# Design review: a minibinder for a Magnetospirillum CULT domain

The target is a CULT domain-containing protein from Magnetospirillum.

Target sequence: MPLDAGGQNSTQMVLAPGASIFRCRQCGQTISRHDWLLPMGGDHEHVVFNPAGMIFCVWCFSLAQGLRLIGAPSGEFSWFKGYDWTIALCGQCGSHLGWHYEGGSQPRTFFGLIKDRLAEGPAD

Starting binder sequence: MKLTKKDKRILKLAKKYEKILLKRLKENKDIKDITSEEIKYRDPLTKRIDSIEVRAKYRINDKPYKTVHFLVNIKN

Predicted complex (target, then binder):
Amino acid sequence: MPLDAGGQNSTQMVLAPGASIFRCRQCGQTISRHDWLLPMGGDHEHVVFNPAGMIFCVWCFSLAQGLRLIGAPSGEFSWFKGYDWTIALCGQCGSHLGWHYEGGSQPRTFFGLIKDRLAEGPAD
Amino acid sequence: MKLTKKDKRILKLAKKYEKILLKRLKENKDIKDITSEEIKYRDPLTKRIDSIEVRAKYRINDKPYKTVHFLVNIKN
């Protein structure tokens, strides 16, 4: 917004509710943002099951940061058809936060992060 | 339509984990109305099974239905 010659800017842009940040629940590392949620198949939330019998609530994100990706991509038991996964750890504390997905289309890549291992808080 | 040895392996694996998933859901007495389905994805040229998606729907008491899913494939 350009400045008005005769008035104050009363907009509270800093308090936008949709500007939340997701951090590693264990250590606070900045990982992703609410604005980066990605509705894969029409929903950003996917409840999934792995061969070890674990159930995860996965939130899909178009972007993430502060992660360390482990090893080469694998398609075995991938929850998202057409995508290969790599384990994504918190880059600071090593907590397993989810997976990076690649090799697909629309989008070519994305992150699937475990909801209850993230903490949502105010953006800076 | 002919099942290859690889097709038979992926089918057995999907059924194995489907049984494990359903058992885990049934262990919780508050979970009810459990149904499941298998969706086979086939290569259109070779007709071989690429992957099998298993979906289970359930509810906790009278709350809205939830879905849990997994995908089985056998890559080289």

All structures and effects on binding described here come from computational prediction, and none is a laboratory measurement.

## Mutant 1: I20W/L71Q

The binder's I20, in the first helix, becomes a bulky tryptophan, and its L71, in the third strand, a polar glutamine. The incumbent is the starting design, which the model cannot place reliably on the target, so neither old residue has known partners.

The mutant is a poorer predicted binder. Its placement is also uncertain, leaving no contacts to explain the decline, and both mutations are dropped.

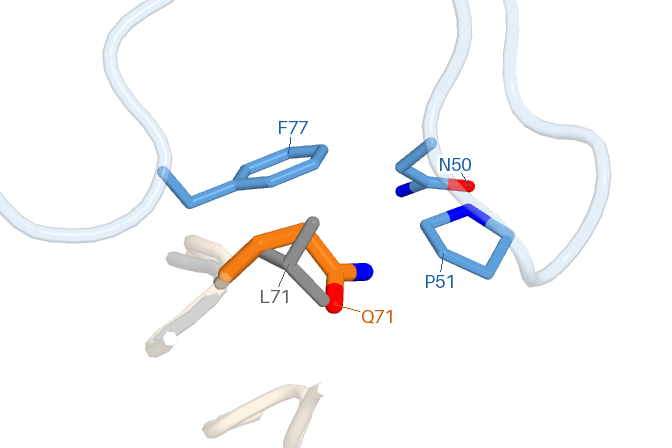
L71Q near target N50, P51 and F77, with the old binder overlaid on the new pose, the old side chain in gray, the new one in orange and target residues in blue. In every panel, a dashed line is a polar contact in that particular model; a bond that most other predictions lack is treated as absent in the text.

## Mutant 2: L21A/K75R

This pair shortens the binder's helical L21 to alanine and exchanges its loop residue K75 for arginine, keeping the charge. Neither has an established contact.

The result is a poorer predicted binder, again without a dependable position on the target. Losing the leucine's nonpolar surface could matter, but its effect cannot be separated from that of K75R.

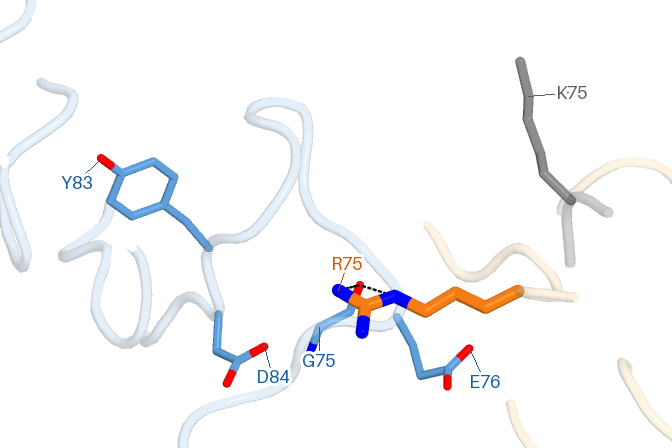
K75R near target G75, E76, Y83 and D84, with the old binder overlaid on the new pose.

## Mutant 3: R24Y

An aromatic tyrosine replaces R24, a positively charged residue in the binder's first helix with no assignable partner.

This mutation alone makes a poorer predicted binder. The complex stays unresolved, so one can only infer that the position prefers a flexible, charged side chain to a ring. Arginine stays.

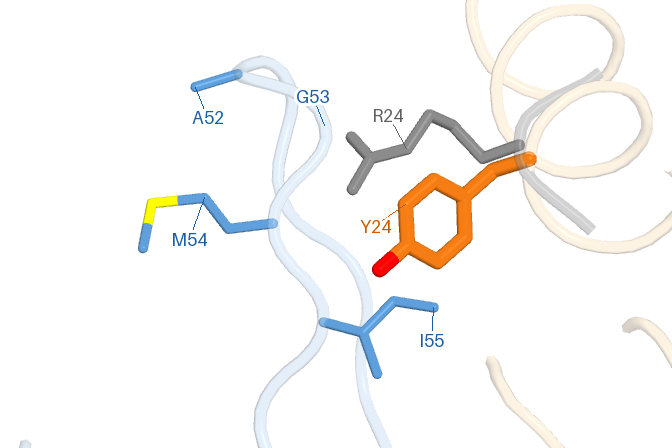
R24Y with target A52, G53, M54 and I55.

## Mutant 4: S36K

S36, in the binder's first strand, becomes a longer, positively charged lysine. No target contact is known for the serine.

As a predicted binder, the mutant is about level with the incumbent. The added charge does not settle the docking, and the mutation is set aside.

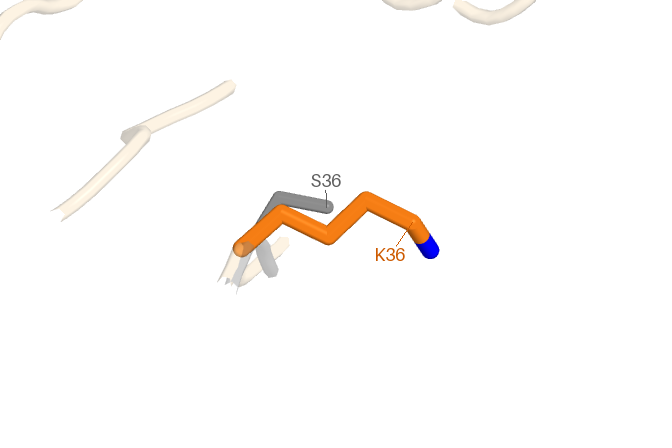
S36K, with no target residue close enough to be drawn.

## Mutant 5: N73D

The binder's loop residue N73, also without known partners, becomes aspartate, which has a similar shape but a negative charge.

Predicted binding is essentially unchanged. With the binding mode still undefined, this says little about the position, and the incumbent stands.

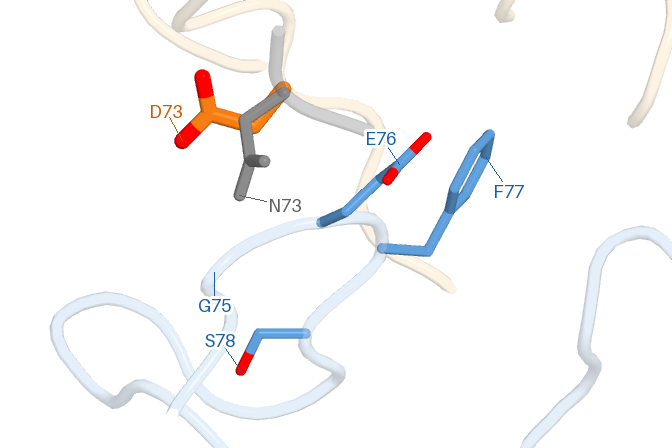
N73D with target G75, E76, F77 and S78.

## Mutant 6: Y41I/L71A

Two binder strand residues shrink: Y41 in the first strand to isoleucine, and L71 in the third to alanine. Neither has a trustworthy contact to lose.

The mutant is a comparable predicted binder and is not kept. Its placement remains uncertain, so the tie is weak evidence that either side chain is dispensable.

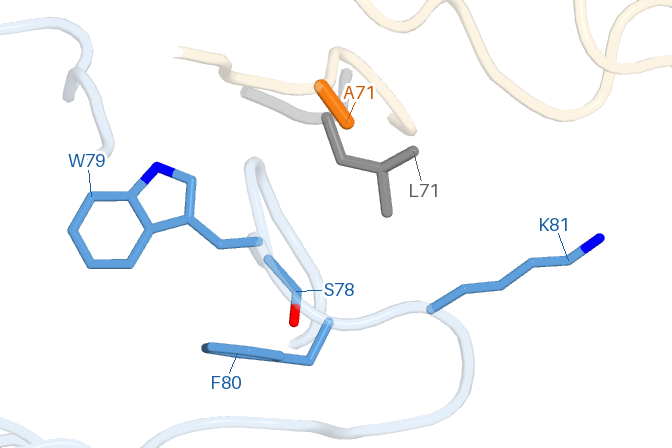
L71A with target S78, W79, F80 and K81.

## Mutant 7: V68L/H69G/L71N

These mutations all fall in the binder's third strand, whose partners are undetermined. V68 grows to leucine, H69 loses its side chain and L71 becomes polar.

Together they give a poorer predicted binder with no reliable interface. Glycine and asparagine are weak strand formers, so a less stable strand is one possible cause.

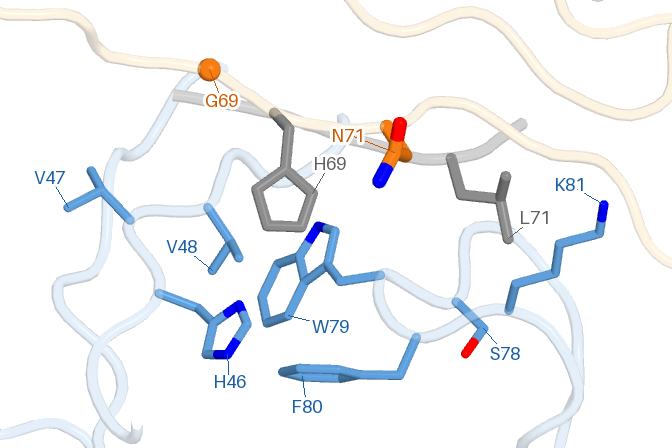
H69G/L71N with target H46, V47, V48, S78, W79, F80 and K81.

## Mutant 8: V68F

V68 now changes alone, to phenylalanine, putting a large ring on the binder's third strand. The valine has no established contacts.

The mutant is a poorer predicted binder, and no dependable complex emerges. Both substitutions tried here enlarge the valine and remove its branching next to the backbone, which may suit the strand less. The starting design remains the incumbent.

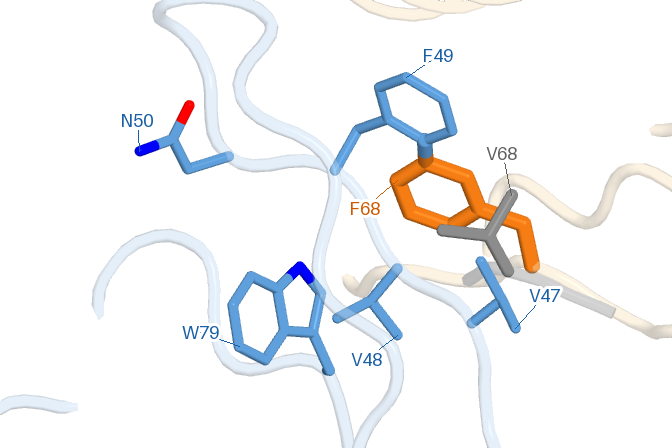
V68F near target V47, V48, F49, N50 and W79, with the old binder overlaid on the new pose.

## Mutant 9: Y41H/N73V

In the binder's first strand, Y41 becomes the smaller, more polar histidine, while loop residue N73 becomes a nonpolar valine. Neither old residue has a defined partner.

This is a better predicted binder, and it becomes the incumbent with both mutations. The model now places it with confidence, with H41 grazing target K81 and V73 grazing target G75. Such faint contacts hardly explain the gain, and neither mutation can be credited alone.

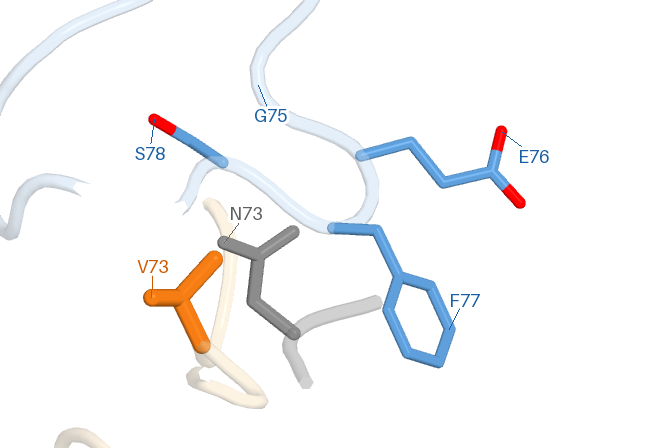
N73V with target G75, E76, F77 and S78.

## Mutant 10: Y17D

The binder's Y17, in the first helix, rests against target P51 and F77. It becomes a short, negatively charged aspartate.

The mutant is a far poorer predicted binder, and its placement is no longer reliable. An aromatic ring suits the nonpolar faces of proline and phenylalanine, whereas aspartate covers little of them and is costly to remove from water. Y17 appears to be an anchor, and it stays.

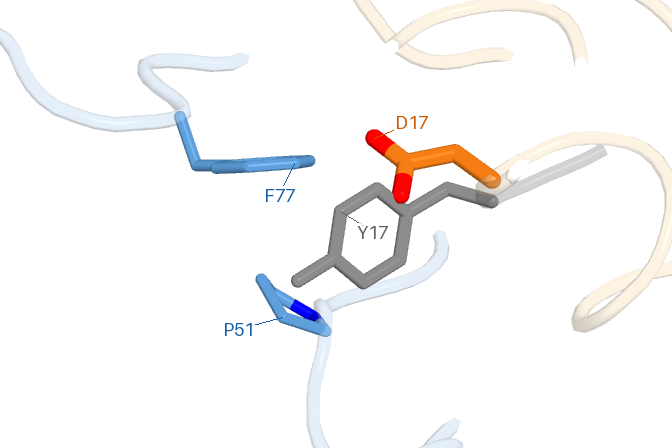
Y17D with target P51 and F77, the mutant overlaid on the incumbent's pose.

## Mutant 11: Y58M/H69A/V73T

The binder's Y58, in the second strand, lightly contacts target V47, and its V73 brushes target G75. Between them in sequence, H69 pairs its backbone with target V47 and F49 and also hydrogen-bonds through its side chain to the V47 backbone. They become methionine, threonine and alanine, respectively.

The combination is a poorer predicted binder and loses the defined interface. Alanine can still pair through its backbone, but it lacks histidine's side-chain bond and favors strands less. That makes H69A a plausible cause, though not an isolated one, and the incumbent is retained.

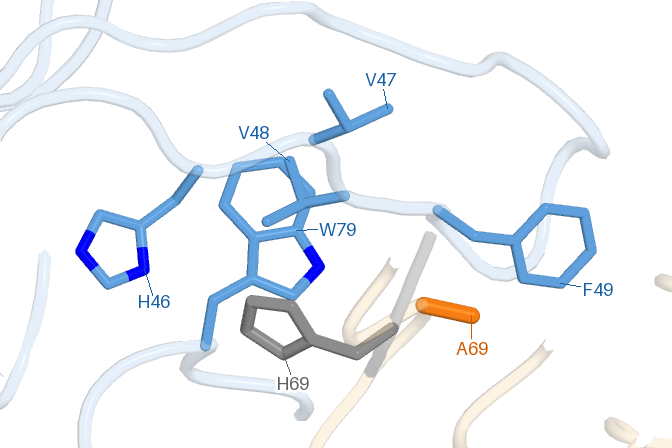
H69A with target H46, V47, V48, F49 and W79, the mutant overlaid on the incumbent's pose.

## Mutant 12: R24F/L25I

In the binder's first helix, R24 hydrogen-bonds to the backbone of target G53, and L25 just reaches target I55. They become phenylalanine and isoleucine.

What results is a far poorer predicted binder that the model cannot dock convincingly. Phenylalanine has no side-chain donor for G53, and the decline echoes R24Y, so position 24 probably needs a flexible hydrogen-bond donor. Isoleucine, less suited to helices than leucine, may contribute. Neither is kept.

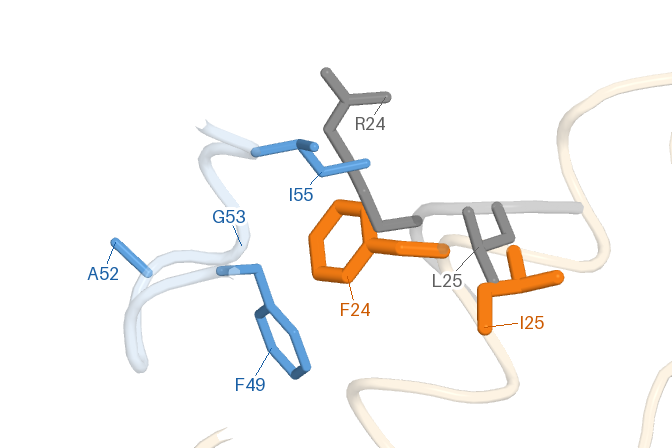
R24F/L25I with target F49, A52, G53 and I55.

## Mutant 13: H69Y

The binder's H69 becomes tyrosine. The histidine makes backbone hydrogen bonds with target V47 and F49, and a side-chain bond to the V47 backbone.

The mutant is a better predicted binder and takes over as the incumbent. Y69 gives up the side-chain bond to V47 but preserves the backbone pairing. Its ring lies against target H46, V48 and W79, and it hydrogen-bonds to H46 and the W79 backbone. The gain likely comes from one side chain offering both a broad packing surface and a polar tip, linking the target's strand to its neighboring loop.

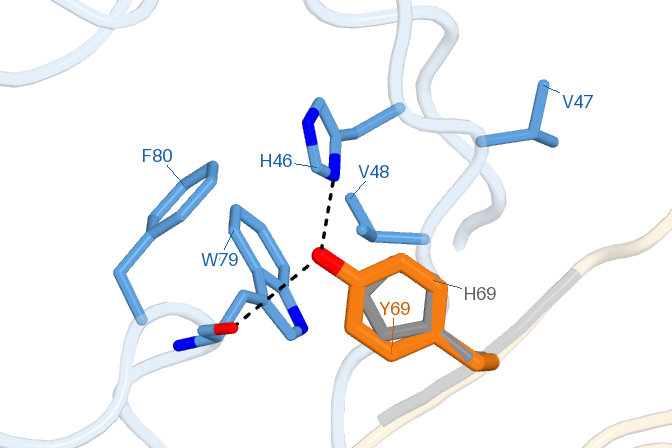
H69Y with target H46, V47, V48, W79 and F80.

## Mutant 14: I20V/L25K/Y69R/F70Y

The binder's I20 and F70 both sit against target F49, and its L25 skims target I55. Y69 pairs with the target strand and contacts H46, V48 and W79. The mutations shorten I20, put positive charges at 25 and 69, and add a hydroxyl to F70.

This makes a far poorer predicted binder, with no dependable placement. Arginine probably cannot reproduce the tyrosine's fit, and packing around F49 may suffer too. The blame cannot be apportioned, and all four mutations are discarded.

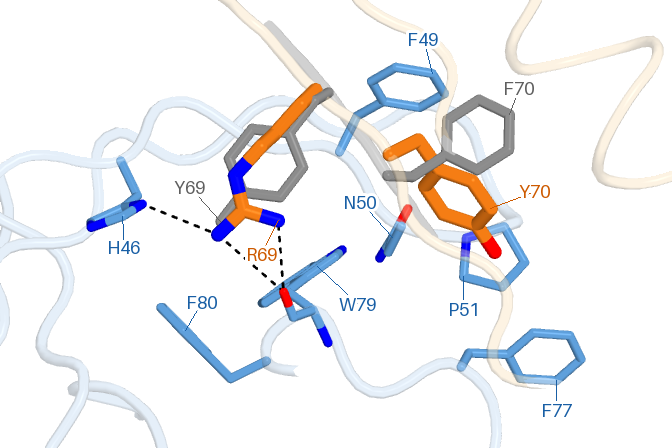
Y69R/F70Y with target H46, F49, N50, P51, F77, W79 and F80.

## Mutant 15: L71I

L71, on the binder's third strand, lies against target W79 and K81. Isoleucine keeps its size and nonpolar character but moves the branch closer to the backbone.

The swap yields a better predicted binder and is carried forward. I71 retains W79 and loses K81, so the contacts alone do not explain the improvement. Isoleucine's preference for strands may help hold this segment in the shape needed to pair with the target.

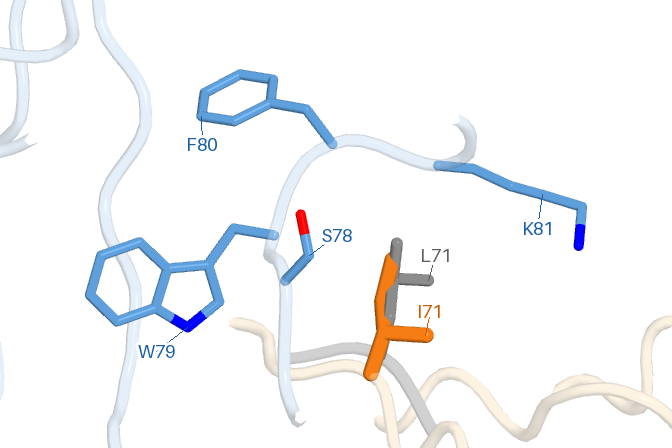
L71I with target S78, W79, F80 and K81.

## Mutant 16: I20M/R24K/V73N

In the binder's helix, I20 contacts target F49 and R24 bonds to the target G53 backbone; they become methionine and lysine. Loop residue V73, now in glancing contact with target G75, E76 and F77, returns to asparagine.

The mutant is a better predicted binder and becomes the incumbent with all three mutations. M20 still covers F49, while K24 keeps the G53 bond and adds packing against G53 and I55. N73 hydrogen-bonds to the backbone of target G75 and F77. A polar residue plausibly suits that exposed loop backbone, although no mutation's share is isolated. Valine at 73 is evidently not required for a defined interface.

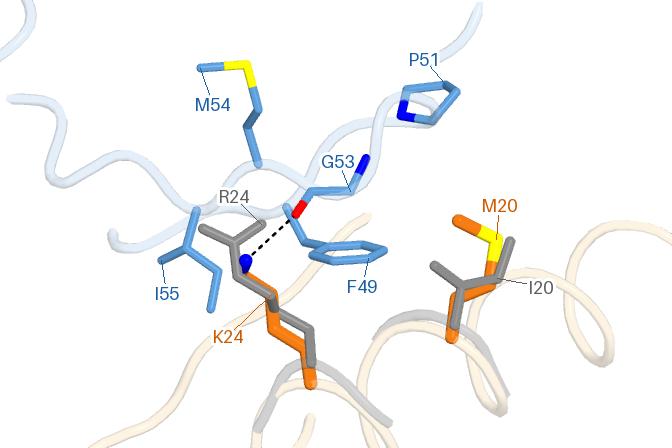
I20M/R24K with target F49, P51, G53, M54 and I55.

## Mutant 17: D7E/K26R/K32S/S36K

The binder's D7 and K26 lie in the first helix, K32 in a loop and S36 in the first strand. None touches the target consistently. The helix mutations preserve charge, while the others remove a lysine at 32 and add one at 36.

The set produces a better predicted binder and is kept. The new residues also lack persistent target contacts, but others shift. Binder H41 now leans on target K81, I74 meets target F77, and K75 forms a backbone hydrogen bond with target E76, while K24 stops packing against G53. Any benefit is presumably indirect, perhaps through the binder's own fold. S36K alone made no clear difference in the starting design.

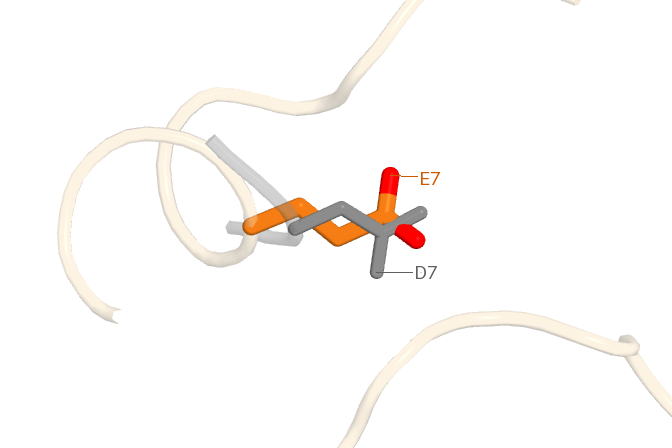
D7E, with no target residue close enough to be drawn.

## The resulting design

Mutant 17 is the best design overall, a far better predicted binder than the start, with a confidently modelled interface. It carries D7E, I20M, R24K, K26R, K32S, S36K, Y41H, H69Y and L71I.

Final binder sequence: MKLTKKEKRILKLAKKYEKMLLKKLRENKDISDITKEEIKHRDPLTKRIDSIEVRAKYRINDKPYKTVYFIVNIKN

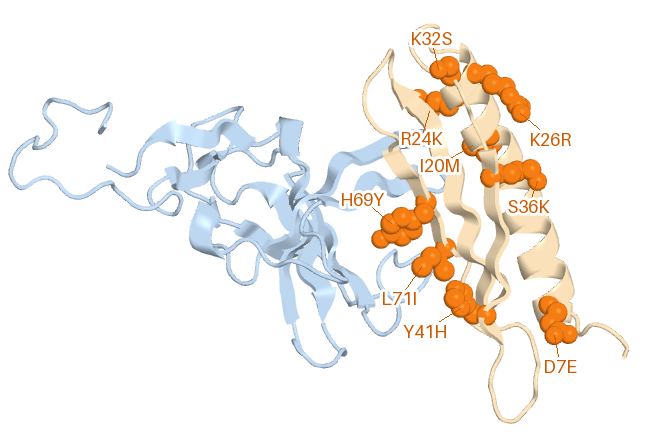
The whole final complex, with the target in pale blue, the binder in pale orange and side chains that differ from the start as orange spheres.

## What this target wants

The predictions favor a binder strand that pairs with the target backbone at V47 and F49. Tyrosine at binder position 69 and isoleucine at 71 are the best-supported choices, since each improves predicted binding alone and both contact target W79. Beside them, binder V68 meets target V47 and V48, and K66 forms a salt bridge with target E45, though that lysine is never varied.

The models also favor nonpolar cover for the target's aromatic residues. Binder M20, L21 and F70 gather on F49, while Y17, V72 and I74 contact F77, with Y17 also covering P51. Around these patches, the favored design uses hydrogen bonds: a flexible, basic side chain at 24 for the target G53 backbone, and N73 and K75 for the backbone of target F77 and E76. Binder H41 adds packing against target K81.

The clearest things to avoid, by these predictions, are aspartate in place of Y17, an aromatic ring at 24 and phenylalanine at 68, the last tested only before the interface was defined. Glycine, alanine or arginine at 69 and polar residues at 71 also appear in poorer predicted binders, but always alongside other mutations, so those warnings are less certain.